The surface this antibody Fv covers is built from helices and loops, and mixes oily and aromatic side chains with charged and polar ones. It belongs to the target, a putative chaperone protein from Escherichia coli. Every structure and effect on binding here comes from a computer prediction, and none has been measured.

Target sequence: MGQGDAMYELGKYYLTNNDDPENNAEAIQWLTGAAQRGRIEAIFLLAEMYLYGTKDIAKDENHALHWYEKATRLGSTEAQHQTAAMYAQGTGTKIDNKQAWMWLTIAGNNNPWIEKDALRCLMSEQDIQDAEQTAANCKRLLRI

Starting antibody: VH: EVQLVESGGGLVQPKGSLKLSCAASGFTFKTDWMNWVRQAPGKGLEWVARIQNLQNLAVTYYADSVKDRFTISRDDSQSMLYLQMNNLKTEDTAMYYCVRVYPDYWGQGTSVTVSS VL: DIQMTQSPASLSASVGETVTITCRASGNVYYRFAWFQQKQGKSPQLLVYNILILADGVPSRFSGSGSGTQYSLKINSLQPEDFGSYYCQHYNFKPLTFGGGTKLEIK

This is the structural model for those sequences.
Amino acid sequence: MGQGDAMYELGKYYLTNNDDPENNAEAIQWLTGAAQRGRIEAIFLLAEMYLYGTKDIAKDENHALHWYEKATRLGSTEAQHQTAAMYAQGTGTKIDNKQAWMWLTIAGNNNPWIEKDALRCLMSEQDIQDAEQTAANCKRLLRI
Amino acid sequence: EVQLVESGGGLVQPKGSLKLSCAASGFTFKTDWMNWVRQAPGKGLEWVARIQNLQNLAVTYYADSVKDRFTISRDDSQSMLYLQMNNLKTEDTAMYYCVRVYPDYWGQGTSVTVSS
Amino acid sequence: DIQMTQSPASLSASVGETVTITCRASGNVYYRFAWFQQKQGKSPQLLVYNILILADGVPSRFSGSGSGTQYSLKINSLQPEDFGSYYCQHYNFKPLTFGGGTKLEIK
Repeated sequence: MGQGDAMYELGKYYLTNNDDPENNAEAIQWLTGAAQRGRIEAIFLLAEMYLYGTKDIAKDENHALHWYEKATRLGSTEAQHQTAAMYAQGTGTKIDNKQAWMWLTIAGNNNPWIEKDALRCLMSEQDIQDAEQTAANCKRLLRI
Repeated sequence: EVQLVESGGGLVQPKGSLKLSCAASGFTFKTDWMNWVRQAPGKGLEWVARIQNLQNLAVTYYADSVKDRFTISRDDSQSMLYLQMNNLKTEDTAMYYCVRVYPDYWGQGTSVTVSS
Repeated sequence: DIQMTQSPASLSASVGETVTITCRASGNVYYRFAWFQQKQGKSPQLLVYNILILADGVPSRFSGSGSGTQYSLKINSLQPEDFGSYYCQHYNFKPLTFGGGTKLEIK
């Protein structure tokens, strides 16, 4: 079992054994370590906890976006859709329709949270061209 | 404290109409996607409709069973969700819940009975 | 759309027993999977979200698990207040869908 895998299993253990208030802080610590090592499941759990908050984590949409962007760059299609939605909505960031368009282009136009055609109504043709060029460059550089 | 309070249910005859309301409080309503879910007496839960936030142009989705008869809408300035139900059928008889997805919050429901 | 196949449809157990309810999704729900308890005459109440995280106030005798398309809710040492109906639900990007429910009755 790799170090990131062991950290993820420890984080899950503390999340599911939350009788002790300190267990949630312990879970966050282990999940953060696994997420830093690129364990996708840990990134998602941690990002979701920041996105909506828990009794022990204050809602922090910017921090959630940080983690979703890490999974996005690792090639997670769901994270790419989530990141696109966050940029289109201004969740954890200023609204950035070009970033939203870029990630929808990479992930595919089946995001149930936003529609590419709806975004087109909010963008100039130049914005679309810029975002398409950035998407092509990102695919090449990240080999995704 | 998150609260969702449904109203507007009642007894109506087939082919009649009703408009359900849901008053939301305790969260930033305008950024959330909202849903209606129903439960027929003695039956399971059935999703009815969803409306996305205004930044996503308030796109709507409907279950096939209610498409073209029901209209979901929202008023972000008043934190209100609506369900306009037209051409009602007896199979629309159910408890109707206003639902915010994640962390999944449900109202107490409003009862709709469609009967001759 | 993602279909949720929940089993069993009904279950009888005694106080103190351990039970497991399962749910199969027809596609990947990407960690957005929840379990709900519904007492007669009440709205559904969240028990577990994101597969394994207990909602506030839910006792640790409840636990969720699963991955991919297979998910389980385990209730250890059943208490009288645990009897009622249980539903699985996904809330991934697709329209919401629910399992058919499991009625947990006292033996």

Antibody residues are called heavy or light and numbered sequentially along each chain, not by an antibody numbering scheme. Each mutant is compared with the template, the best design so far.

Q: Light Ile53, in CDR-L2, rests against target Leu15 and Met49. Is the mutant with light isoleucine 53 to asparagine predicted to bind the target worse?

A: Yes, far worse, and the starting design remains the template. The mutant cannot be placed on the target with confidence. A polar amide is probably a poor partner for these two oily side chains.

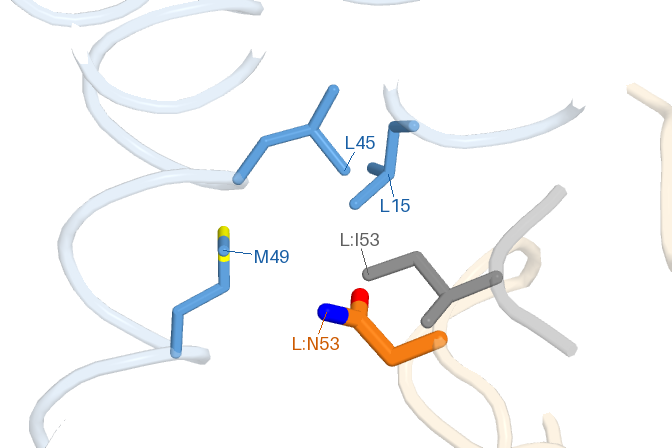
Light isoleucine 53 to asparagine, with the old side chain gray, the new one orange, and target Leu15, Leu45 and Met49 blue. Here and below, any dashes link polar atoms that lie close in one sampled model; only those that persist from model to model count as bonds in the text.

Q: Light Tyr31 lies against target Glu41 and Phe44, and light Phe93 against target Pro112 and Trp113. With light tyrosine 31 to phenylalanine and light phenylalanine 93 to asparagine, does predicted binding retain, exceed or fall short of the template's level?

A: It exceeds it, and both edits carry forward. Light Phe31 adds target Leu45 to its partners, while light Asn93 has no lasting contact. Light Tyr30 reaches target Phe44, and light Lys94 reaches target Pro112. Dropping the hydroxyl may suit the oily patch, though this pair cannot separate the two edits.

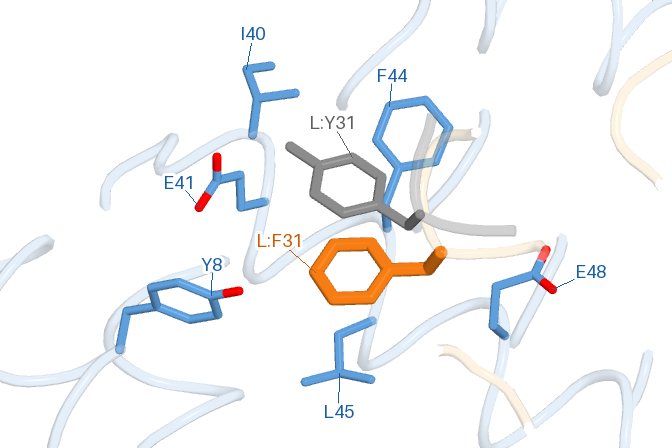
Light tyrosine 31 to phenylalanine, with target Tyr8, Glu41, Phe44 and Leu45.

Q: In this template, light Ile53 touches target Leu15, Met49 and Thr54. Rank light isoleucine 53 to asparagine against the template: which is predicted to bind more strongly?

A: The template, by a wide margin. Again no reliable bound arrangement emerges. The same result in two backgrounds suggests that this nonpolar contact helps anchor the antibody.

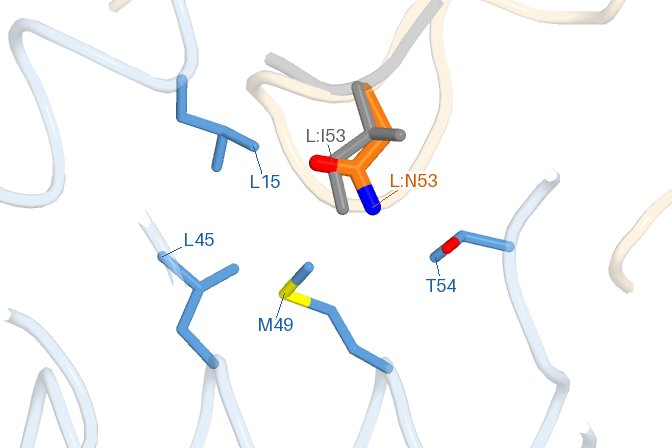
Light isoleucine 53 to asparagine, with target Leu15, Leu45, Met49 and Thr54.

Q: Heavy Trp33 meets target Gln89 and Trp113, and heavy Leu57 meets target Ala118 and Leu122. Is predicted binding improved by heavy tryptophan 33 to tyrosine with heavy leucine 57 to asparagine?

A: It appears not; predicted binding worsens, and the template stays. Heavy Tyr33 keeps both partners and hydrogen-bonds to target Gln89 and the Trp113 backbone. Heavy Asn57 trades its packing for a hydrogen bond to the backbone of target Ala118. The new bonds may not repay the lost nonpolar surface, but either edit could be responsible.

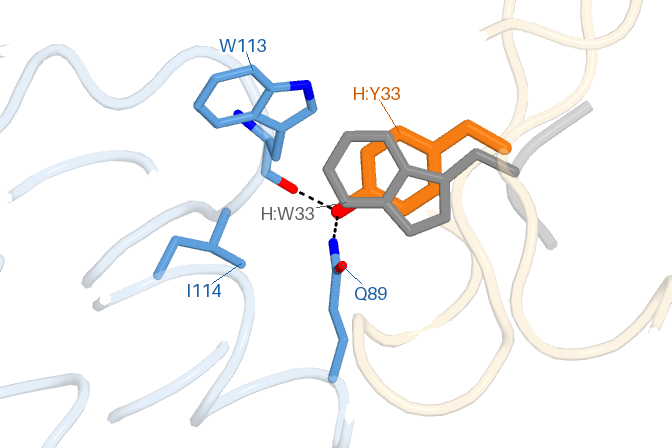
Heavy tryptophan 33 to tyrosine, with target Gln89, Trp113 and Ile114.

Q: Light Asn50 hydrogen-bonds to target Glu48, and light Leu52 touches target Leu15 and Thr16. Is the mutant with light asparagine 50 to methionine and light leucine 52 to tyrosine expected to bind worse?

A: No, it is predicted to bind better and becomes the template. Light Met50 lies across target Glu48, Met49 and Tyr52, while light Tyr52 covers target Lys12, Leu15 and Leu45. Together the larger side chains probably bury more of the helices' oily surface.

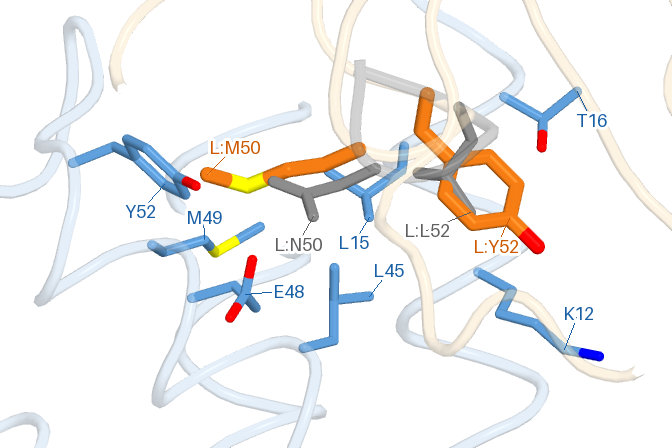
Light asparagine 50 to methionine and light leucine 52 to tyrosine, with target Lys12, Leu15, Leu45, Glu48, Met49 and Tyr52.

Q: Light Tyr52 covers target Lys12, Leu15 and Leu45, and light Asn93 now touches target Pro112. With light tyrosine 52 to glutamate and light asparagine 93 to leucine, does modelled binding retain, exceed or fall short of the template's level?

A: It falls far short, so neither edit is kept. Light Glu52 forms a salt bridge with target Lys12 but leaves both leucines. Light Leu93 contacts target Glu78, Gln82, Pro112 and Trp113. The antibody shifts, and light Met50 and Ile53 each lose a partner. Replacing a ring with a charge beside leucines is a plausible cause, although that edit is not tested alone.

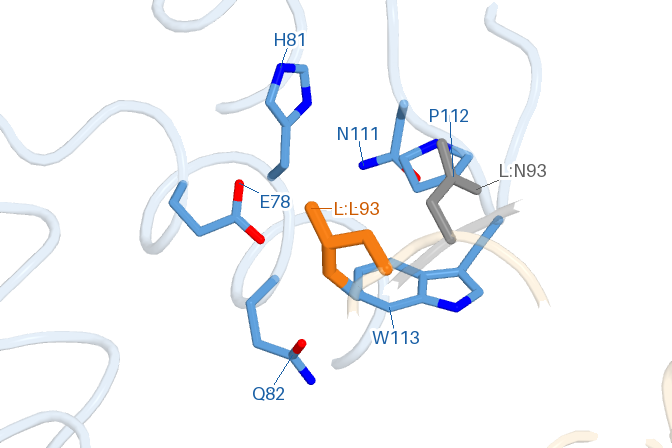
Light asparagine 93 to leucine, with target Glu78, Gln82, Pro112 and Trp113.

Q: Heavy Tyr102 rests on target Tyr52. Light Arg32 forms salt bridges with target Glu48 and Glu78, hydrogen-bonds to target Gln82 and touches target Trp113. Which is predicted to bind more strongly, the template or the mutant with heavy tyrosine 102 to glutamate and light arginine 32 to histidine?

A: The template, which stays. Heavy Glu102 still touches target Tyr52. Light His32 hydrogen-bonds to target Glu48 and keeps target Trp113, but both salt bridges disappear. Histidine, shorter and mostly neutral, probably suits these acids less well, and losing the heavy-chain ring may also matter.

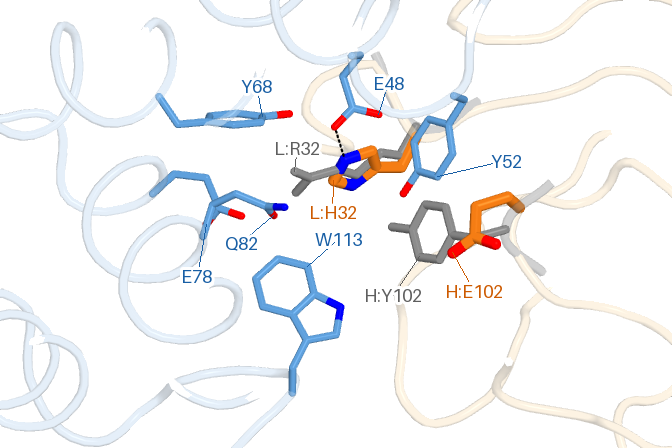
Heavy tyrosine 102 to glutamate and light arginine 32 to histidine, with target Glu48, Tyr52, Glu78, Gln82 and Trp113.

Q: Light Met50 contacts target Glu48, Met49 and Tyr52, and light Tyr91 only grazes target Tyr52. Is computed binding improved by light methionine 50 to tyrosine with light tyrosine 91 to phenylalanine?

A: It appears not; computed binding worsens, and both edits are dropped. Light Tyr50 hydrogen-bonds to the backbone of target Glu48 and Gly53, and light Phe91 settles against target Tyr52. The antibody moves, however, losing contacts that include heavy Gln52's bond to the backbone of target Trp113. A rigid ring may fit less easily than flexible methionine, though the other edit could contribute.

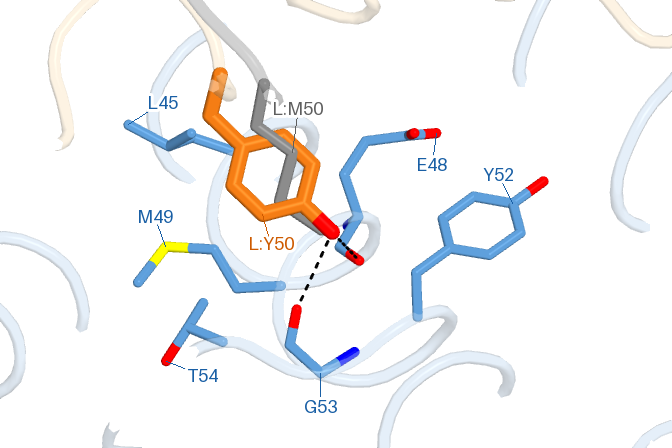
Light methionine 50 to tyrosine, with target Glu48, Met49, Tyr52, Gly53 and Thr54.

Q: Light Phe31 sits against target Glu41, Phe44 and Leu45. Is the mutant with light phenylalanine 31 to tyrosine predicted to bind worse?

A: Yes, worse, so phenylalanine stays. Light Tyr31 keeps all three partners and adds a hydrogen bond to target Tyr8, so its contacts do not explain the decline. Perhaps taking the hydroxyl out of water costs more than the bond returns. This single edit suggests that phenylalanine contributed to the earlier paired gain.

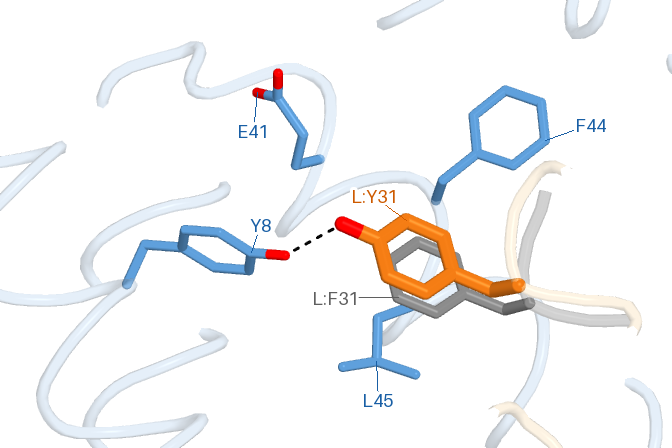
Light phenylalanine 31 to tyrosine, with target Tyr8, Glu41, Phe44 and Leu45.

Q: Light Asn92, in CDR-L3, just brushes target Glu78. With light asparagine 92 to tyrosine, does predicted binding retain, exceed or fall short of the template's level?

A: It exceeds it, making this mutant the template. Light Tyr92 lies against target Glu78, Pro112 and Trp113, hydrogen-bonds to Glu78, and bonds through its own backbone to Trp113. Light Arg32 gives up those last two partners. The ring probably fills space that asparagine leaves open.

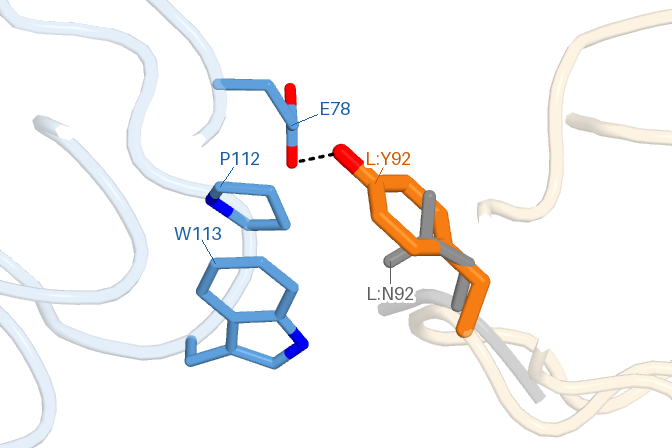
Light asparagine 92 to tyrosine, with target Glu78, Pro112 and Trp113.

Q: Light Phe31 still meets target Glu41, Phe44 and Leu45. Rank light phenylalanine 31 to leucine against the template: which is expected to bind more strongly?

A: The template, which is kept. Light Leu31 holds target Phe44 and Leu45 but misses Glu41, and light Tyr30 loses target Phe44. Being nonpolar seems insufficient here; a broad, flat ring probably covers the site better.

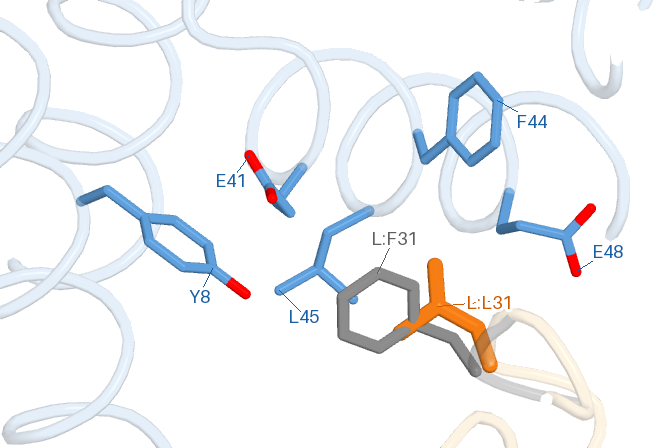
Light phenylalanine 31 to leucine, with target Glu41, Phe44 and Leu45.

Q: Heavy Asp104, in CDR-H3, hardly reaches target Tyr52. Is predicted binding improved by heavy aspartate 104 to tryptophan?

A: It appears not; the prediction is about the same, and the template stands. Heavy Trp104 does lie against target Tyr52, while light Asn93 loses target Pro112. Other antibody residues already cover that tyrosine, so another ring may add little.

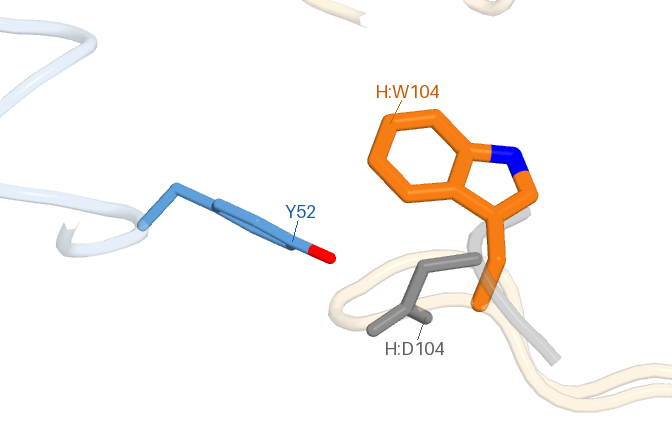
Heavy aspartate 104 to tryptophan, with target Tyr52.

Q: Heavy Asn56 touches target Gln89, and light Tyr92 engages target Glu78, Pro112 and Trp113. Is the mutant with heavy asparagine 56 to glycine and light tyrosine 92 to asparagine predicted to bind worse?

A: No, about equally, and the template is unchanged. Heavy Gly56 has no stable contact, and light Asn92 only skims target Glu78 and Trp113. Meanwhile heavy Leu54 gains target Ala88, Ile114 and Ala118. Glycine may let CDR-H2 settle closer and offset the missing tyrosine, but it is not tested alone.

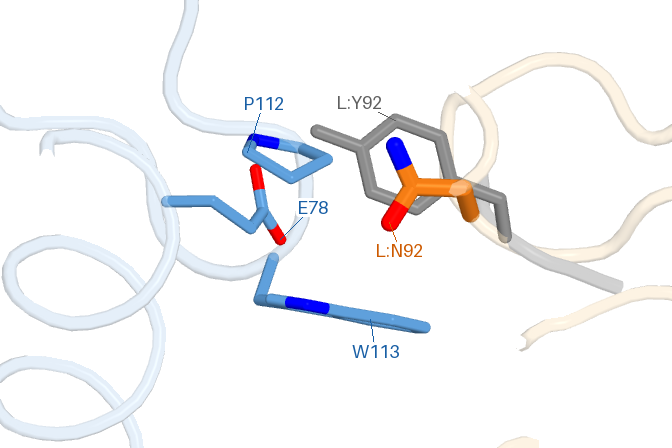
Light tyrosine 92 to asparagine, with target Glu78, Pro112 and Trp113.

Q: Heavy Gln52 hydrogen-bonds to the backbone of target Trp113. With heavy glutamine 52 to serine, does modelled binding retain, exceed or fall short of the template's level?

A: It roughly retains it, and the template stays. Heavy Ser52 makes no consistent contact, so the lost bond probably contributes little.

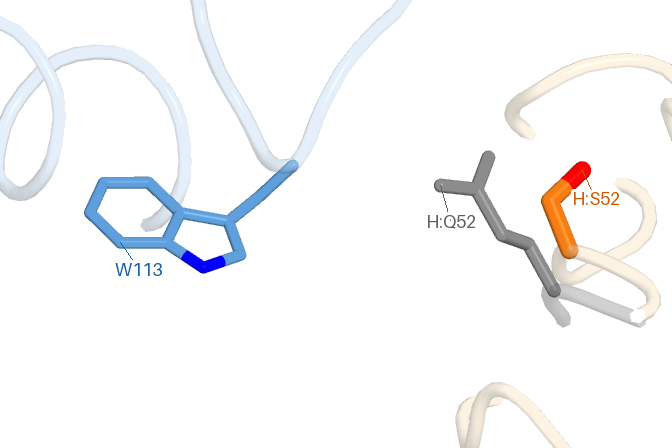
Heavy glutamine 52 to serine, with target Trp113.

The best design overall carries five light-chain edits: tyrosine 31 to phenylalanine, asparagine 50 to methionine, leucine 52 to tyrosine, asparagine 92 to tyrosine and phenylalanine 93 to asparagine. It is predicted to bind far better than the starting design, and its interface is modelled with confidence.

Final antibody: VH: EVQLVESGGGLVQPKGSLKLSCAASGFTFKTDWMNWVRQAPGKGLEWVARIQNLQNLAVTYYADSVKDRFTISRDDSQSMLYLQMNNLKTEDTAMYYCVRVYPDYWGQGTSVTVSS VL: DIQMTQSPASLSASVGETVTITCRASGNVYFRFAWFQQKQGKSPQLLVYMIYILADGVPSRFSGSGSGTQYSLKINSLQPEDFGSYYCQHYYNKPLTFGGGTKLEIK

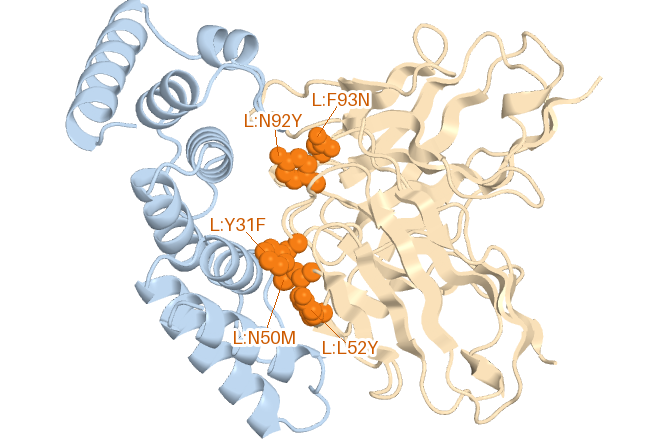
The whole final complex, with the target pale blue, the antibody pale orange, and side chains that differ from the start as orange spheres.

Above all, the predictions favor nonpolar cover for the target's helices: light Ile53 on target Leu15 and Met49, and light Phe31 on target Phe44 and Leu45. They also favor flexible light Met50 and aromatic light Tyr52 as a pair. Light Tyr92 suits target Glu78, Pro112 and Trp113, though changes elsewhere may substitute for it.

On the weaker evidence of paired edits, they favor keeping positively charged light Arg32 by target Glu48, aromatic heavy Tyr102 on target Tyr52, and heavy Trp33 and Leu57. Heavy 52 and 104 appear tolerant of the edits tried.

The predictions argue against asparagine at light 53, tyrosine or leucine at light 31, and probably glutamate at light 52 or tyrosine at light 50. On this surface, a new hydrogen bond or salt bridge is not expected to help when it comes at the expense of close nonpolar packing.